Editing a minibinder against a Clostridium protein kinase domain-containing protein

A tryptophan on a helix crowded with aromatic side chains was the landmark of this site on the target, a protein kinase domain-containing protein from Clostridium. A 72-residue, three-helix minibinder lay against it. All structures were modeled, and every effect on binding described here is a prediction drawn from them, not a measurement.

Target sequence: MNNSNSYYSYLYSLTNKEIEKKYKLLGEGISRKVYDLKNGLVLKLAKGQEGYYQNSVEYYVFSKANHKYLKYLCPILCFTPKLIIMKKARPLTKTVKDEYIDIKKIRSEKSALYDLKTLTRDFMLFYEDIISTSSWGELDHKNVLIDYGCTSEHGDLYYNWLFSFYYPFNIGASPSPPSPTPQR

Starting binder: MDKEIENKYREGVKKFKEVGITAEELEHIFKMFNDFMNLHVPDKESKKFLKFMKESKILQKEYLKQYKEDEK

That tryptophan, target W161, was surrounded by binder Y9, F16, F30 and F33. The binder's second helix ran on toward target Y59, Y60 and Y166, and its third helix met target F165 and F169. Each step made one edit to the current lead, initially the starting binder, and only improvements were carried forward.

The first step, V41→L, enlarged a loop residue resting on target Y166 and F169. The prediction was essentially unchanged. Leucine touched the same rings, while binder M37 and F49 lost contact with target F169, so the extra bulk may only have redistributed the packing.

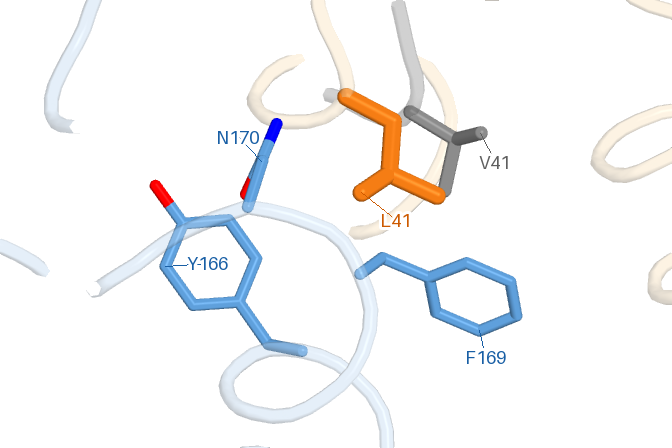
V41→L beside target Y166, F169 and N170, with the old side chain in gray, the new one in orange and target residues in blue. Only one of the repeated predictions is pictured each time, with dashes for its possible hydrogen bonds; the text counts only contacts that most of the models share.

E25→K reversed a charge on the second helix, where glutamate had no lasting contact with the target. It was expected neither to help nor to hurt. Lysine reached target M124, apparently to little effect.

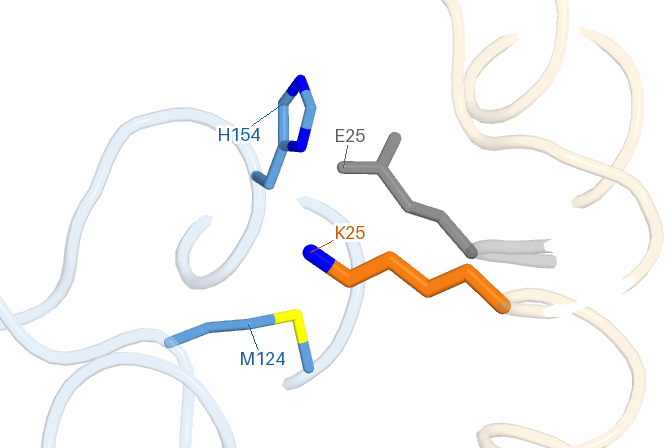
E25→K with target M124 and H154.

D35→E lengthened a second-helix acid that only grazed target Y60 and K64. This design came out ahead in the prediction and became the current lead. Glutamate grazed the same pair, so the contacts did not explain the gain; its greater preference for helices may have contributed.

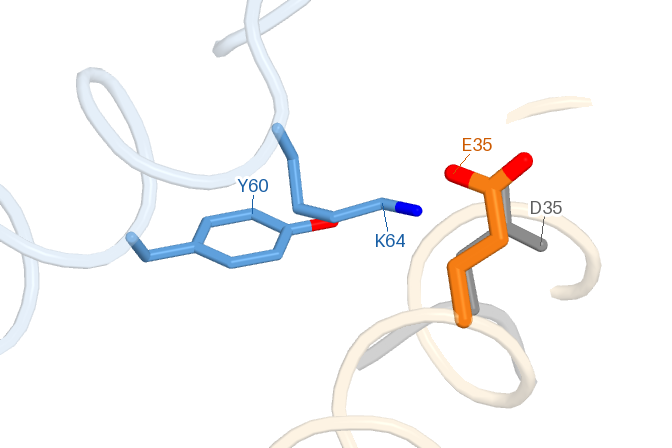
D35→E near target Y60 and K64.

At the end of that helix, H40→D replaced a histidine lying against target Y59 and Y166. The variant came out level in the prediction. Aspartate kept both contacts and formed hydrogen bonds to those tyrosines and to target N170. The cost of partly burying a charge may have offset the new bonds.

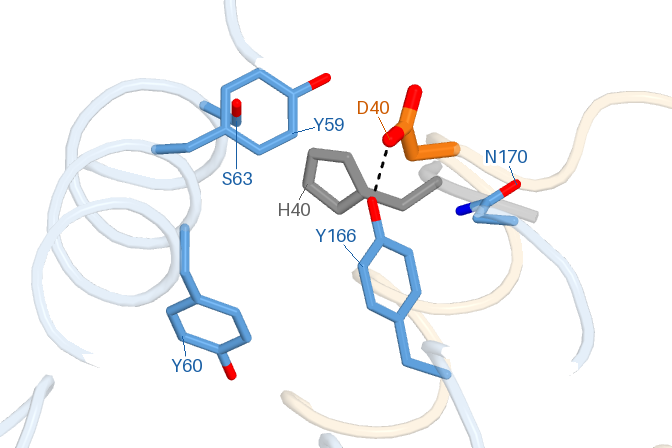
H40→D among target Y59, Y60, S63, Y166 and N170.

F52→I removed a third-helix ring that touched target F165 and F169. Predicted binding hardly moved. Isoleucine merely brushed F165, and several packing contacts elsewhere fell away, suggesting that this ring was not essential.

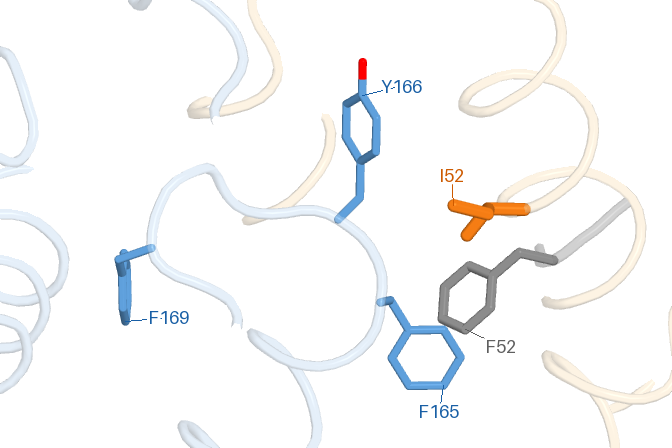
F52→I facing target F165, Y166 and F169.

E35→Q took the charge from the glutamate at the fringe of target Y60 and K64. The complex was predicted to be about as stable as before, and glutamate stayed. Glutamine lay against Y60 and hydrogen-bonded to it. Taken with the aspartate result, this suggested that length or helix preference mattered more here than charge.

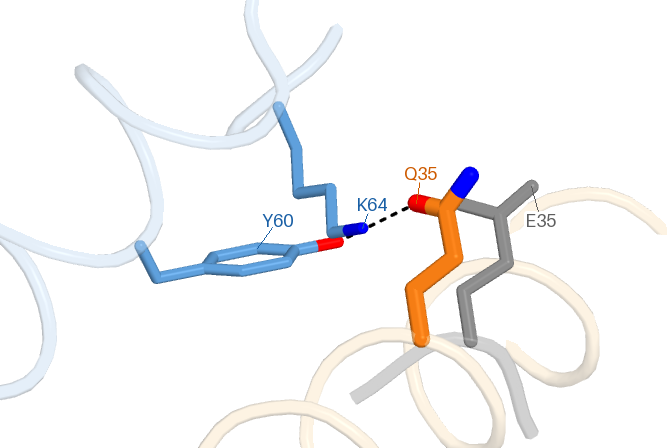
E35→Q beside target Y60 and K64.

E45→K reversed a charge in the loop before the third helix, at a residue with no persistent target partner. The edit was predicted to stabilize the complex and joined E35 in the current lead. Lysine found no partner either, although binder E35 settled against target Y60 and binder F36 exchanged target Y166 for Y159. Any effect was probably indirect, perhaps through loop shape or overall charge.

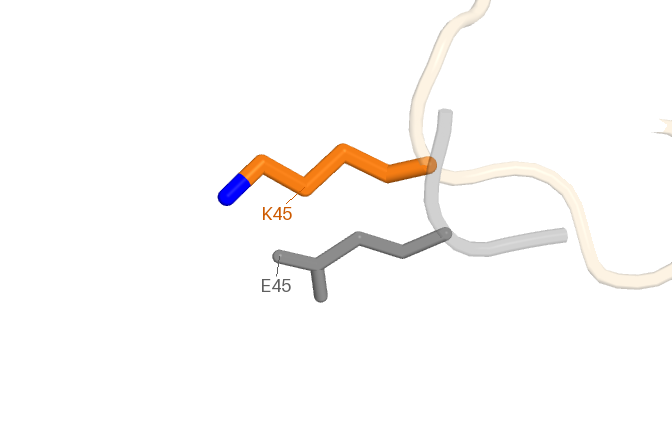
E45→K, with no target residue near enough to be drawn.

On the first helix, V19→A trimmed a valine that leaned on target H154 and L157. This was expected to hurt, and valine was retained. Alanine made a backbone hydrogen bond to H154 but lost the packing on both residues, and binder E35 traded target Y60 for a salt bridge with target K64. A methyl group was probably too small to cover this edge of the site.

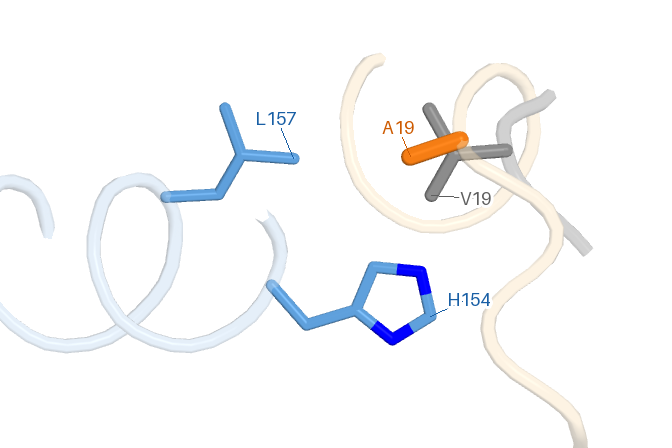
V19→A against target H154 and L157.

F49→I put a branched aliphatic side chain on the third helix, where phenylalanine had met target F169. The design came out far behind in the prediction and was dropped. Isoleucine still touched F169, but binder F36 lost target Y159 and binder H40 lost a hydrogen bond to the backbone of target S56. These changes did not readily explain so large a loss. The ring may have paired better with F169 or supported the binder's own fold.

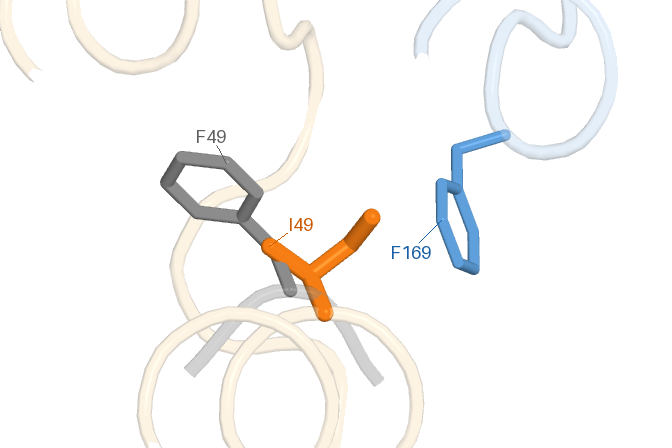
F49→I next to target F169.

The following step, F52→L, returned to the ring lying across target F165 and F169. It made no appreciable difference to the prediction. Leucine preserved both contacts, yet neither it nor isoleucine changed the outcome, so the position seemed to accept several hydrophobic shapes.

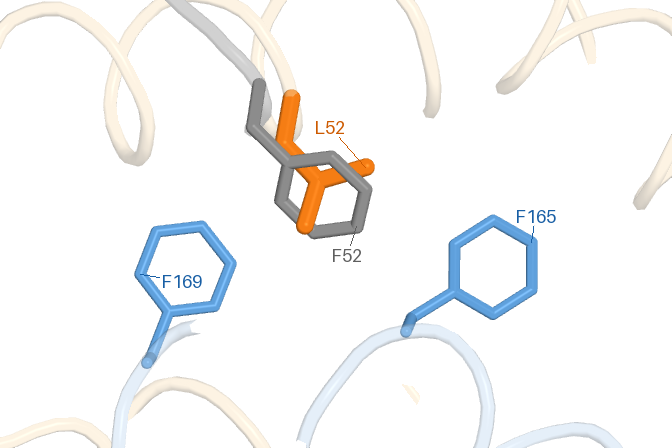
F52→L with target F165 and F169.

H40→L replaced a histidine that by then touched target S56, Y59, F79 and Y166 and hydrogen-bonded to the backbone of S56. The edit was expected to help and entered the current lead. Leucine gave up the hydrogen bond but kept those neighbors, while binder F36, M37 and P42 gained contacts with target Y166, L162 and N170, respectively. This largely aromatic pocket probably suited a nonpolar side chain better than histidine or aspartate, despite their hydrogen bonds.

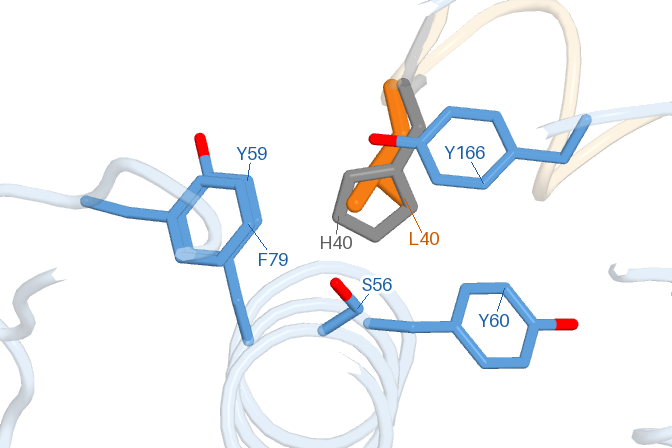
H40→L among target S56, Y59, Y60, F79 and Y166.

F36→M placed a flexible chain where a second-helix ring had nestled among target S56, Y60, L162, F163 and Y166. The two designs were about even in the prediction, so phenylalanine remained. Methionine lost Y166 but added target V57 and Y159, apparently filling the hydrophobic space comparably well.

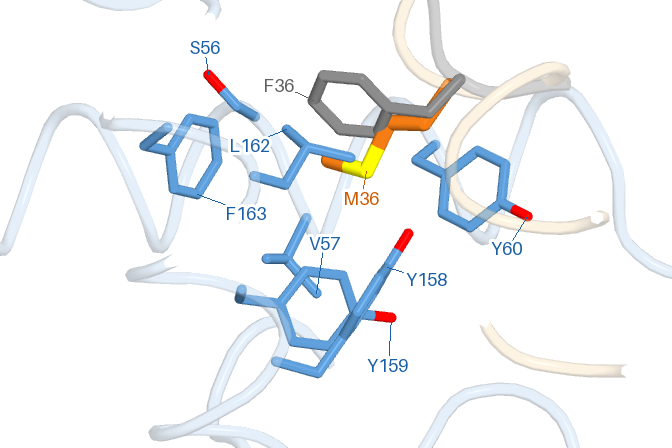
F36→M among target S56, V57, Y60, Y158, Y159, L162 and F163.

F49→P revisited the third-helix phenylalanine that rested on target F169. It was predicted to destabilize the complex severely and was discarded. Proline scarcely reached F169, and binder M37, L40 and V41 lost contacts with target F165, S56 and Y166, respectively. Proline may have distorted the helix, but since isoleucine also fared badly, loss of the ring was the likelier shared cause.

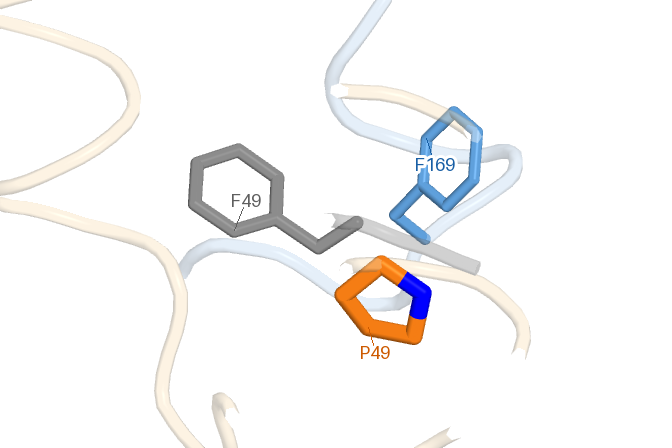
F49→P beside target F169.

Farther along the third helix, E62→K switched the charge of a residue that did not regularly touch the target. Its predicted effect was neutral. Lysine also stayed clear of the target, suggesting that added positive charge was not useful everywhere.

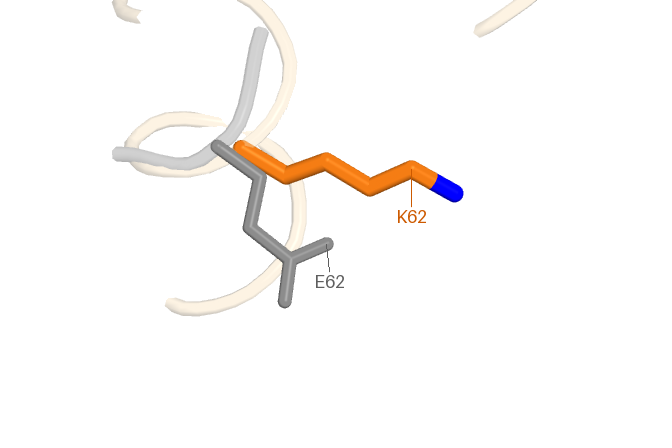
E62→K, with no target residue close enough to show.

L39→I shifted the branch point of a second-helix side chain touching target Y59, Y60 and S63. Modeled stability stayed much the same. Isoleucine exchanged Y59 for target K64, which also formed a salt bridge with binder E35, and the gains and losses may have canceled.

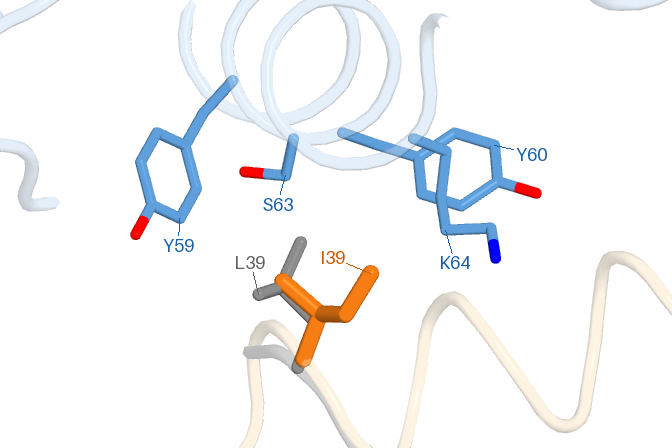
L39→I alongside target Y59, Y60, S63 and K64.

F33→L shrank a second-helix residue that sat against target W161, L162 and F165 and made a backbone hydrogen bond to target Y158. The variant came out behind in the prediction and was not kept. Leucine retained the packing partners but lost the hydrogen bond, and binder M37, L40 and V41 also shed contacts. The larger ring probably helped seat the whole helix.

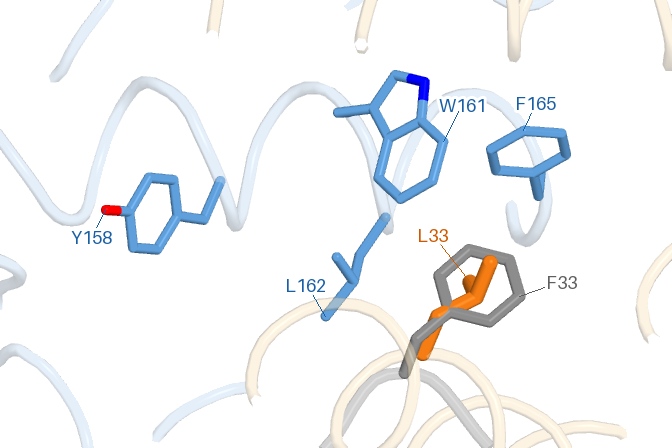
F33→L against target Y158, W161, L162 and F165.

The best design overall carried D35→E, E45→K and H40→L. It came out far ahead of the starting binder in the prediction, with a confidently modeled interface.

Final binder: MDKEIENKYREGVKKFKEVGITAEELEHIFKMFNEFMNLLVPDKKSKKFLKFMKESKILQKEYLKQYKEDEK

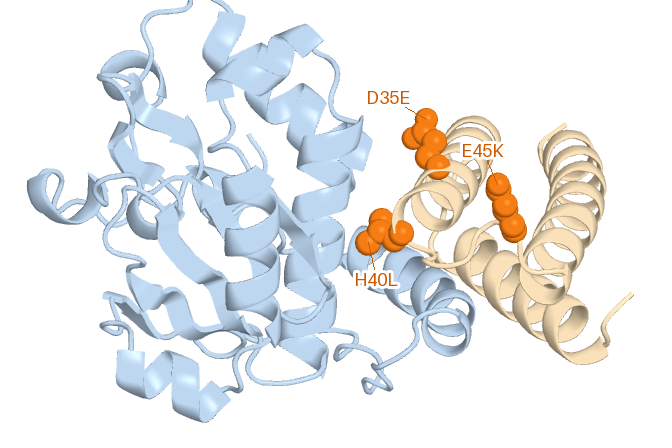
The final complex, with the target in pale blue, the binder in pale orange and the side chains changed by D35→E, E45→K and H40→L as orange spheres.

For this target, the predictions favored broad hydrophobic cover of the aromatic surface. They preferred phenylalanine at binder position 33, against target W161, L162 and F165, and especially at position 49, against target F169. They also favored valine over alanine at position 19, beside target H154 and L157, and leucine at position 40, among target Y59, F79 and Y166. Binder position 36 accepted phenylalanine or methionine, and positions 39, 41 and 52 tolerated the hydrophobic alternatives tried. At the margins, glutamate or glutamine suited position 35 and lysine suited position 45, for less certain reasons. New hydrogen bonds or salt bridges did not by themselves improve predicted binding. The edits to avoid, according to the models, were shrinking binder V19, removing the ring of binder F33 and, above all, replacing binder F49 with isoleucine or proline.